User: The site on the ribonuclease VapC mixes greasy helical side chains with charged ones. How can a nanobody cover the first kind while accommodating the second?

The target: MPADIAFDSNMVLYLLSTEEAKAETAARLLSQKGVVSVQVLNEVSNVMRRKWQMDWEEIDDFLQALMPVCIIRPLTLSVHRLGLDLARRHHFSIYDAMIVAAAIDSGCRVLYSEDMQHGFTVESLQIINPFHA

The starting nanobody: QLQLVESGGGLVQAGGSLRLSCTASGSPNIMGWFRQGPGKEREFVAVIFVIVGITYYVDSVKGRFTISRDNAKNTLYLQMNSLKSEDTAVYYCAAIRVYGKPKFYWGKGTRVTVSS

Predicted starting complex, target first:
């Protein structure tokens, strides 16, 4: 089934933030059962391990709790090829391009991201910063 | 340091109900339940985001289990209805407190046995 919304890595990470308003916004948006690509899982896991020094069991426990909330999408070769094209055409970083590509491939109309340009439209996907005034 | 103390486990017949409790020594940001059945890895059951009150469940318990919290008592509940033999497990209360960085806390677990 096509999903309508997708999430960048910082949306997931804000669930664990001391910034109460951003954590609340993230929890409400994630409750809508949107797309989280494996690229997002990689980035979230890296932050948990490298910056927060969480052990492997804690990371696994958190990801287990996250997966029922989200639609998890793999990074297929076709998604990767689209991602490289997007990086070239729109100057996304490789990792951002994979997230955008996964969202487009899943049929999403919105990607929630704090770090990408608010309002930018690529194909049928609009990037929205939910913290933008 | 956050302490979590579970209670309410026991033996119950299939189709029955049981309510688990978990009392926390403070106010964590996120609380939830995990369970570990015989010979299996620990699995997620339910979570509540304390401030907003939003809850999530693993699919196998949706409609049967309800997670809730009494903020005045710092107590988390898991109401388990229509219990099945596959629900037999040690149930662990879990919490995340964020102080600088997130930290997980676990209770010692309470055993639930569902008999045919």
């Amino acid at each position: 089934m096509p999903a309508d919304i997708a999430f960048d890595s910082n949306m997931v990470l804000y669930l664990l933030s001391t910034e109460e308003a951003k954590a609340e916004t993230a929890a409400r948006l994630l409750s809508q059962k949107g797309v989280v690509s494996v690229q997002v899982l990689n980035e979230v896991s890296n932050v948990m391990r490298r910056k927060w020094q969480m052990d492997w069991e804690e990371i696994d426990d958190f990801l287990q709790a996250l997966m029922p909330v989200c639609i998890i999408r793999p990074l297929t070769l076709s998604v990767h090829r689209l991602g490289l094209d997007l990086a070239r055409r729109h100057h996304f970083s490789i990792y951002d391009a994979m997230i955008v590509a996964a969202a487009i491939d899943s049929g999403c109309r919105v990607l929630y991201s704090e770090d990408m340009q608010h309002g930018f439209t690529v194909e049928s996907l609009q990037i929205i910063n939910p913290f933008h005034a | 340091q956050l302490q979590l103390v579970e209670s309410g486990g026991g033996l119950v017949q299939a189709g029955g109900s049981l309510r688990l409790s978990c009392t926390a020594s403070g106010s964590p940001n996120i609380m939830g339940w995990f369970r570990q059945g015989p010979g299996k890895e620990r699995e997620f059951v339910a979570v509540i985001f304390v401030i907003v009150g939003i809850t999530y469940y693993v699919d196998s318990v949706k409609g049967r289990f309800t997670i809730s919290r009494d903020n005045a008592k710092n107590t988390l509940y898991l109401q388990m209805n229509s219990l099945k033999s596959e629900d037999t497990a040690v149930y662990y209360c879990a919490a995340i407190r964020v102080y600088g960085k997130p930290k997980f806390y676990w209770g010692k677990g309470t055993r639930v046995t569902v008999s045919s």

Advisor: We can compare each candidate with the incumbent, the best design so far. All structures and binding outcomes here are computed, not measured. Numbering runs sequentially along each chain, with no antibody scheme.

User: What's Phe49Trp + Val98Leu + Pro102Phe likely to do to binding?

Advisor: Likely diminish it greatly. Originally, these positions rest against target Leu15, Leu16, Thr18 and Trp52. All three grow, so crowding is plausible, but no reliable complex emerges to check. The start remains the incumbent.

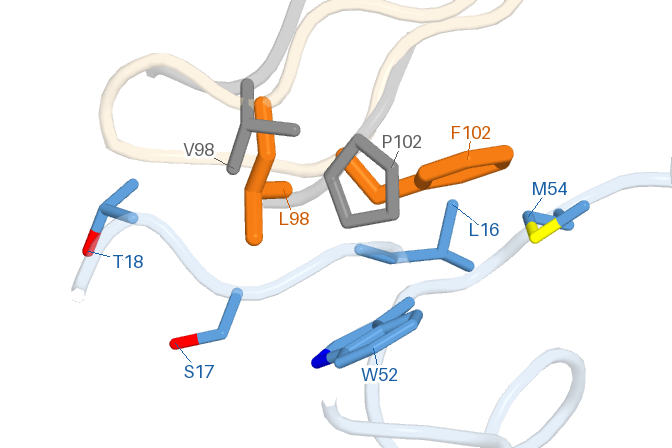
Pro102Phe and Val98Leu near target Leu16, Thr18 and Trp52, with old side chains gray, new ones orange and target residues blue. Each close-up shows one of several predicted models, with close polar atoms joined by dashes; the text counts only contacts that most of the models share.

User: After Ile51Arg + Ile54Met + Pro102Trp, how well does it bind?

Advisor: Probably far less well. Arg51 gains salt bridges to target Glu20 and Glu24, but position 54 trades target Ala27 and Arg28 for Ser31, and position 102 trades target Leu16 for Met54. The lost packing may outweigh the new charge pairs.

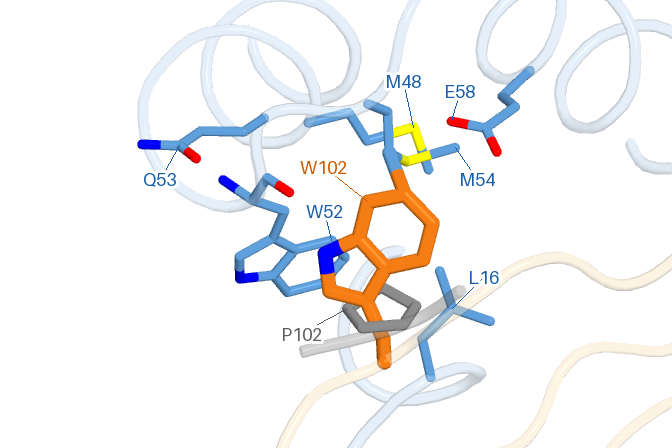
Pro102Trp beside target Leu16, Trp52 and Met54.

User: Say what Tyr56Ile + Val98His + Gly100Glu does to the interaction.

Advisor: It tightens the predicted interaction, making this the incumbent. Tyr56 hydrogen-bonds to the target backbone at Ala27 and Ser31; Ile56 gives that up and lies against target Pro68 and Val69, a plausible nonpolar match. His98 meets target Ser17 and Thr18, while Glu100 has no steady partner. No single substitution can claim the gain.

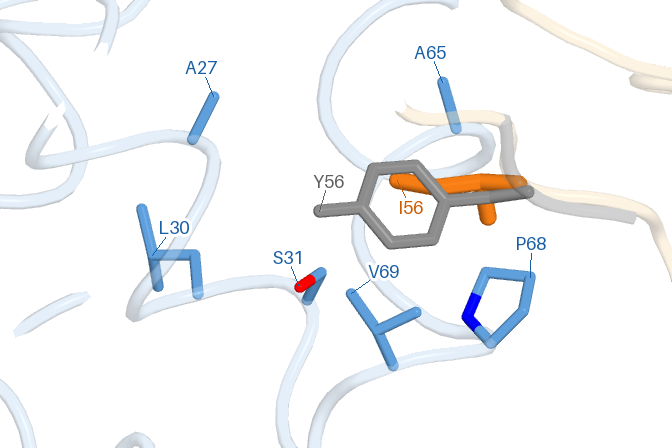
Tyr56Ile among target Ala27, Ser31, Pro68 and Val69.

User: What's Ile56Tyr + His98Val + Tyr99Ile likely to do?

Advisor: Likely diminish binding. Tyr56 recovers its backbone hydrogen bonds but leaves target Pro68. Val98 keeps only target Thr18, which Ile99 merely grazes. Hydrogen bonds must repay the cost of displacing water, and these may add little.

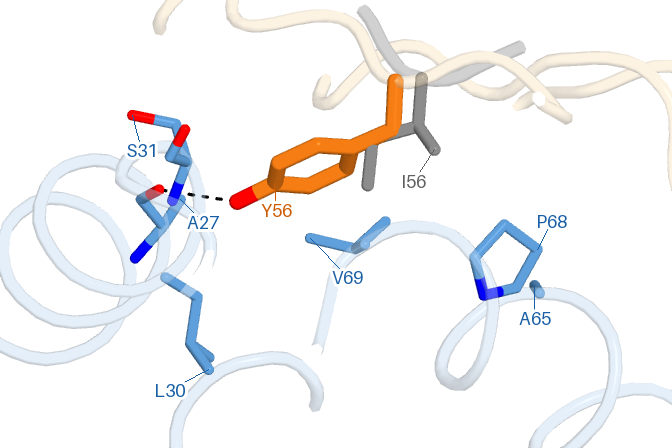
Ile56Tyr near target Ala27, Ser31 and Pro68.

User: After Ile30Val + Ile51Leu + Ile54Asn, how well does it bind?

Advisor: Probably much less well. Position 30 stays marginal, and Leu51 loses target Glu24. Ile54 spans target Ala27, Arg28 and Ser31, whereas polar Asn54 reaches only Ala27, suggesting that this helix face prefers a hydrocarbon cover.

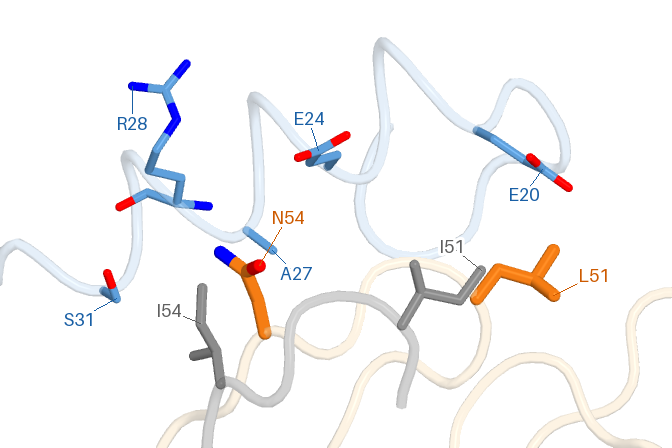
Ile54Asn and Ile51Leu beside target Glu20, Glu24, Ala27 and Arg28.

User: Say what Val52Gly + Ile56Tyr + Glu100Gly does to the interaction.

Advisor: It loosens the modelled interaction. Val52 leans on target Glu24 and Arg28, while glycine, lacking a side chain, only brushes Glu24. Tyr56 again leaves target Pro68, and position 100 stays unengaged. Reduced packing may explain the decline.

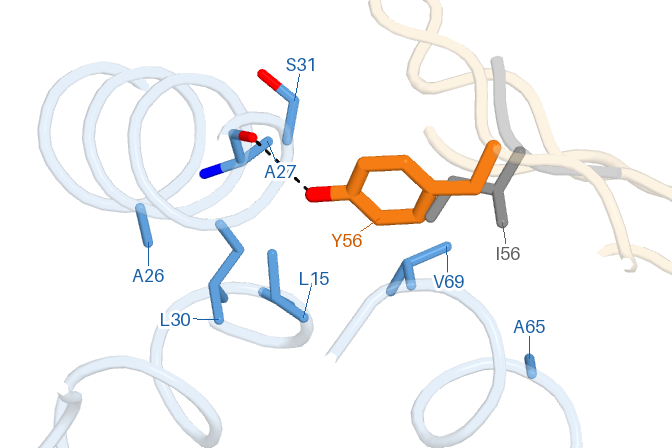
Ile56Tyr among target Ala27, Leu30, Ser31 and Val69.

User: What's Ile30Phe + Ile51Asn + Ile54Asp likely to do to binding?

Advisor: Likely diminish it sharply. Phe30 reaches target Leu15, Asn51 hydrogen-bonds to target Glu20, and Asp54 forms a salt bridge with target Arg28. However, both isoleucines' packing disappears and the binder shifts, shedding contacts elsewhere. The polar pairings apparently cannot compensate.

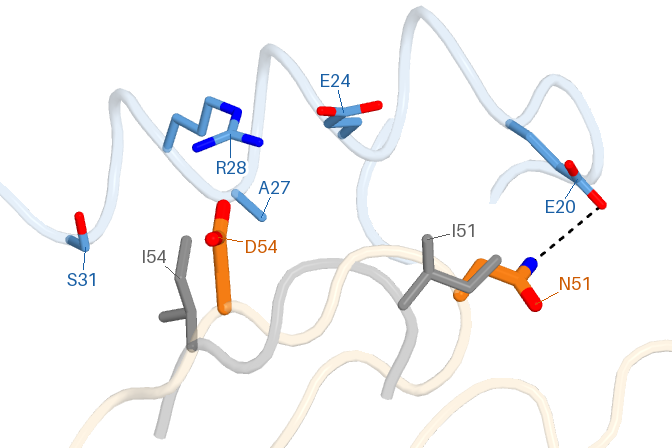
Ile54Asp and Ile51Asn near target Glu20, Glu24 and Arg28.

User: After His98Gln + Lys101Asn + Phe104Ile, how well does it bind?

Advisor: Probably far less well. Phe104 lies against target Glu58, Asp61 and Phe62; isoleucine keeps Glu58 and adds Met54, but loses the other two. Gln98 makes only glancing contact, and Asn101 drops the hydrogen bond to target Gln53. Losing the contact between aromatic rings may be part of the cost.

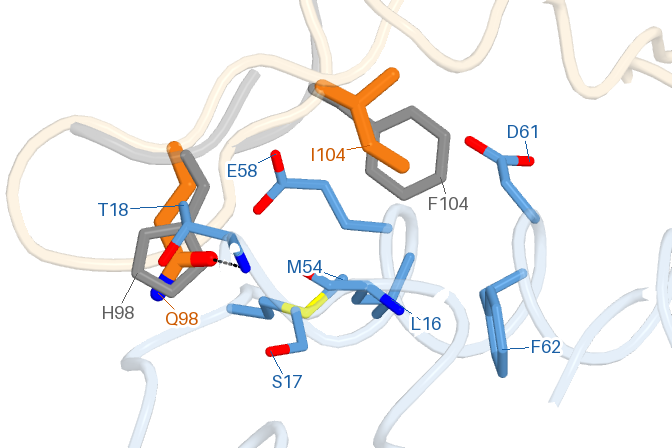
Phe104Ile and His98Gln with target Thr18, Glu58 and Phe62.

User: Say what Val52Lys + Ile96Trp + Phe104Asn does to the interaction.

Advisor: It is predicted to loosen it severely. The substitutions put a charge where valine meets target Glu24 and Arg28, add bulk by target Leu16, and remove the ring beside target Phe62. With no dependable placement of the binder, the cause stays unresolved.

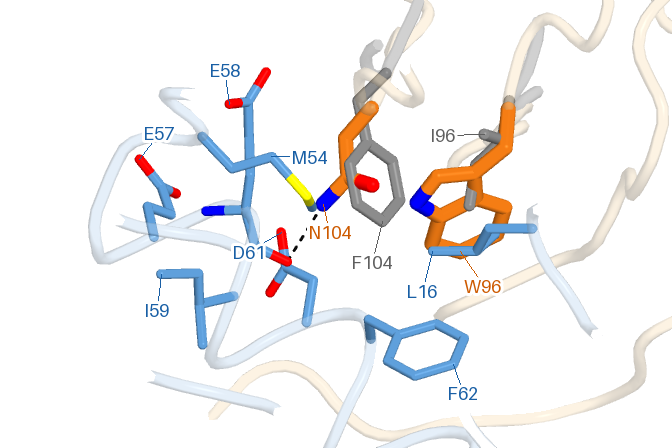
Phe104Asn and Ile96Trp near target Leu16, Asp61 and Phe62.

User: What's Ile56Tyr + His98Pro + Lys101Tyr likely to do?

Advisor: Likely diminish binding. Pro98 loses target Ser17, and Tyr101 keeps target Trp52 but not the bond to Gln53. Here Tyr56 retains target Pro68 and Val69, so losing Pro68 cannot explain every setback involving this tyrosine.

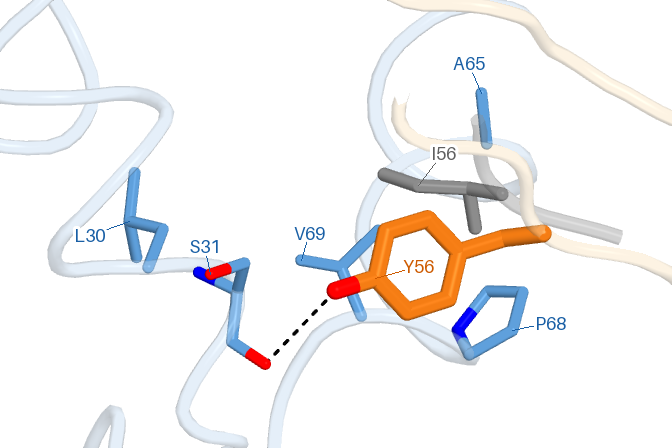
Ile56Tyr beside target Ser31, Pro68 and Val69.

User: After Ile51Lys + Ile56Tyr + Lys101Leu, how well does it bind?

Advisor: Probably less well than the incumbent. Lys51 forms a salt bridge with target Glu20 but leaves Glu24. Tyr56 exchanges target Pro68 for Ser31, and leucine's side chain cannot hydrogen-bond to target Gln53. Again, an added charge pair seems insufficient.

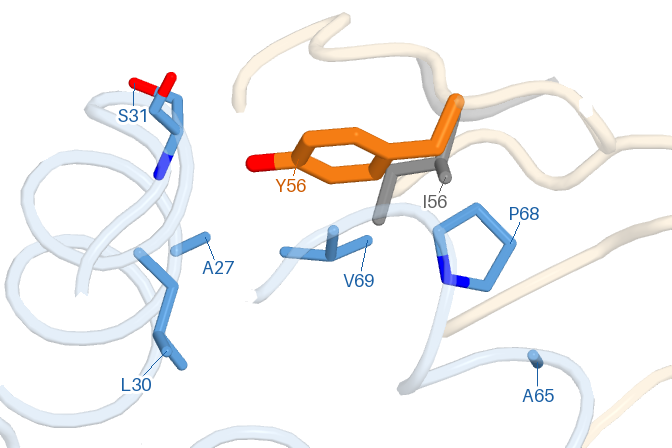
Ile56Tyr with target Ala27, Ser31, Pro68 and Val69.

User: Say what Phe49His + Ile54Leu + Ile96Ser does to the interaction.

Advisor: It loosens the predicted interaction drastically. In the incumbent, Phe49 covers target Leu15 and Ala27, and Ile96 covers target Leu16. More polar replacements may serve those leucines poorly, while Leu54 changes the branching beside the helix. No trustworthy complex is available to confirm this.

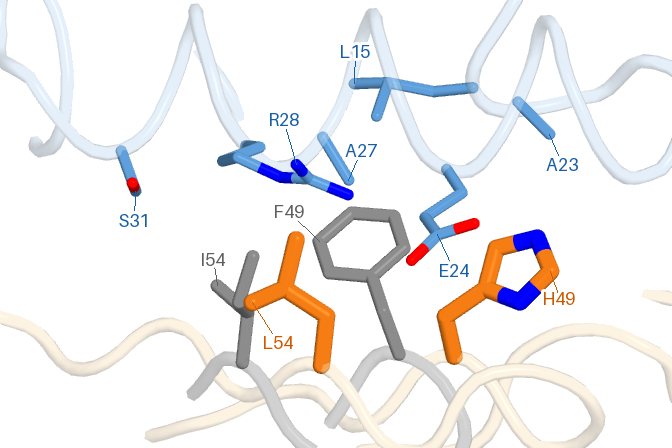
Ile54Leu and Phe49His near target Leu15, Ala27 and Arg28.

User: What's Ile51His + Ile56Met + His98Val likely to do to binding?

Advisor: Likely enhance it, and this becomes the incumbent. Flexible, nonpolar Met56 spreads across target Ala27, Leu30, Ser31 and Val69, while binder Val58 takes over target Pro68. Val98 meets target Leu16 and Thr18, and binder Asp59 gains a salt bridge to target Lys33. Together these may outweigh His51 only skimming target Glu20, and some lost framework contacts.

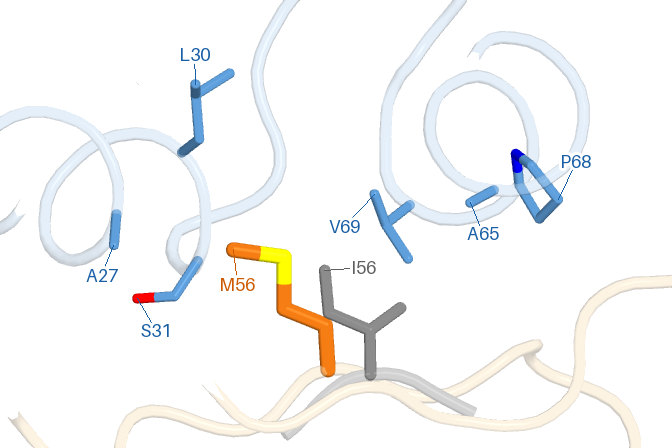
Ile56Met among target Ala27, Leu30, Ser31 and Val69.

User: After Ile54Asn + Lys101Tyr + Phe104Asn, how well does it bind?

Advisor: Probably far less well. Small amides replace the hydrophobic groups facing target Ala27 and Phe62, and the lysine bonded to target Gln53 goes too. Weakening two separate patches could explain it, but the new contacts are too uncertain to read.

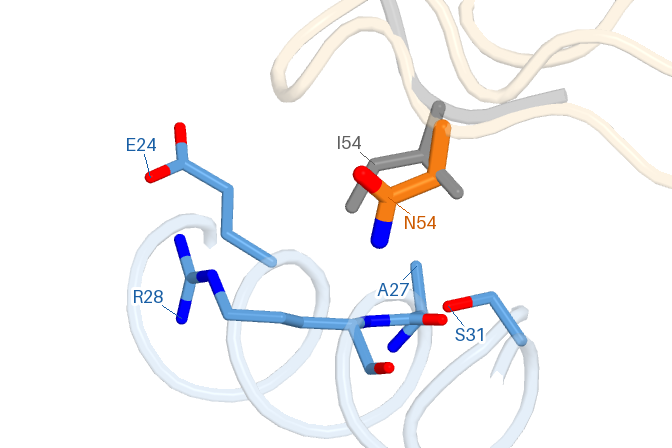
Ile54Asn laid onto the incumbent's pose, beside target Ala27 and Arg28.

User: Say what His51Ile + Met56Tyr + Glu100Lys does to the interaction.

Advisor: It greatly loosens the computed interaction. Tyr56 bonds to the backbone of target Ser31 but loses Ala27 and Leu30. Binder Val58 and Asp59 lose their partners, although other framework contacts return. Positions 51 and 100 hardly engage either way, which suggests a role for position 56 without excluding the charge reversal.

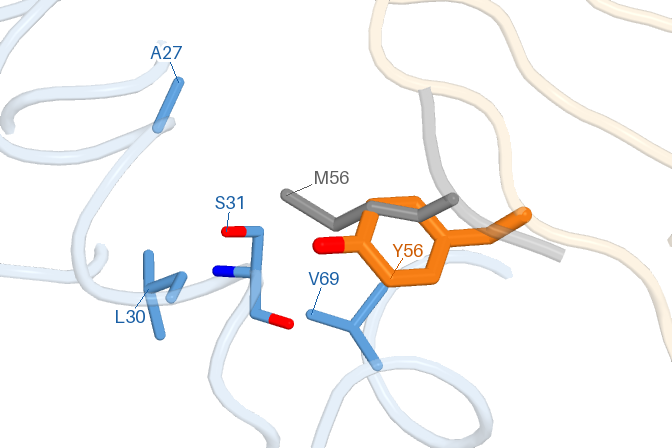
Met56Tyr beside target Ala27, Leu30, Ser31 and Val69.

User: What's Glu100Tyr + Lys101Leu + Phe104Tyr likely to do?

Advisor: Likely diminish binding greatly. Tyr104 keeps phenylalanine's partners, adds target Asp61 and bonds to the backbone of target Phe62. Tyr100 finds no steady partner, Leu101 loses target Gln53, and binder Val98 slips off target Leu16. These modest changes don't readily explain so large a drop.

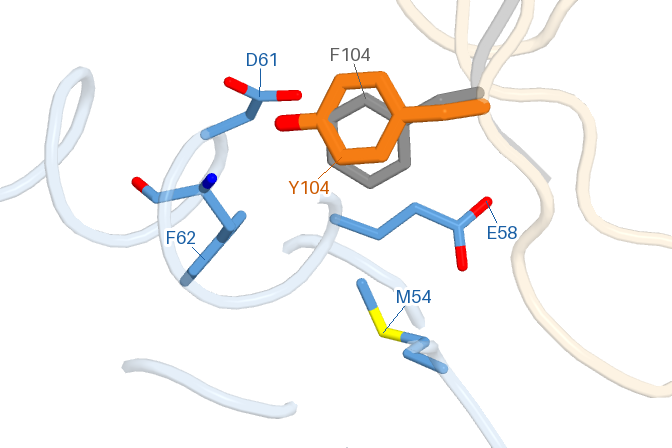
Phe104Tyr among target Met54, Glu58, Asp61 and Phe62.

User: Which design comes out best, and what does this target want?

Advisor: The best carries Ile51His + Tyr56Met + Gly100Glu relative to the start. It is predicted to bind far better, with a confidently modelled interface.

Its sequence: QLQLVESGGGLVQAGGSLRLSCTASGSPNIMGWFRQGPGKEREFVAVIFVHVGITMYVDSVKGRFTISRDNAKNTLYLQMNSLKSEDTAVYYCAAIRVYEKPKFYWGKGTRVTVSS

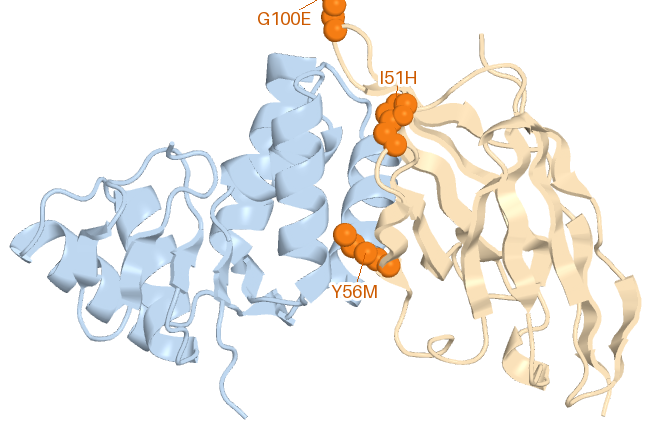
The final complex, with the target pale blue, the binder pale orange and side chains that differ from the start as orange spheres.

The predictions favor well-fitted nonpolar side chains: Val52 and Ile54 along the target helix from Glu24 to Arg28, and methionine at binder position 56, reaching target Leu30 and Val69. They also favor keeping binder Phe49, Ile96, Val98 and Pro102 over target Leu15 and Leu16, and Phe104 against target Phe62. Polar support comes from binder Arg42 with target Glu57 and Asp61, Asp59 with target Lys33, and Lys101 with target Gln53.

They disfavor restoring Tyr56, replacing Ile54 or Phe104, putting large aromatics at position 102, and trading packing for salt bridges. Because every candidate combines substitutions, each of these preferences remains an inference.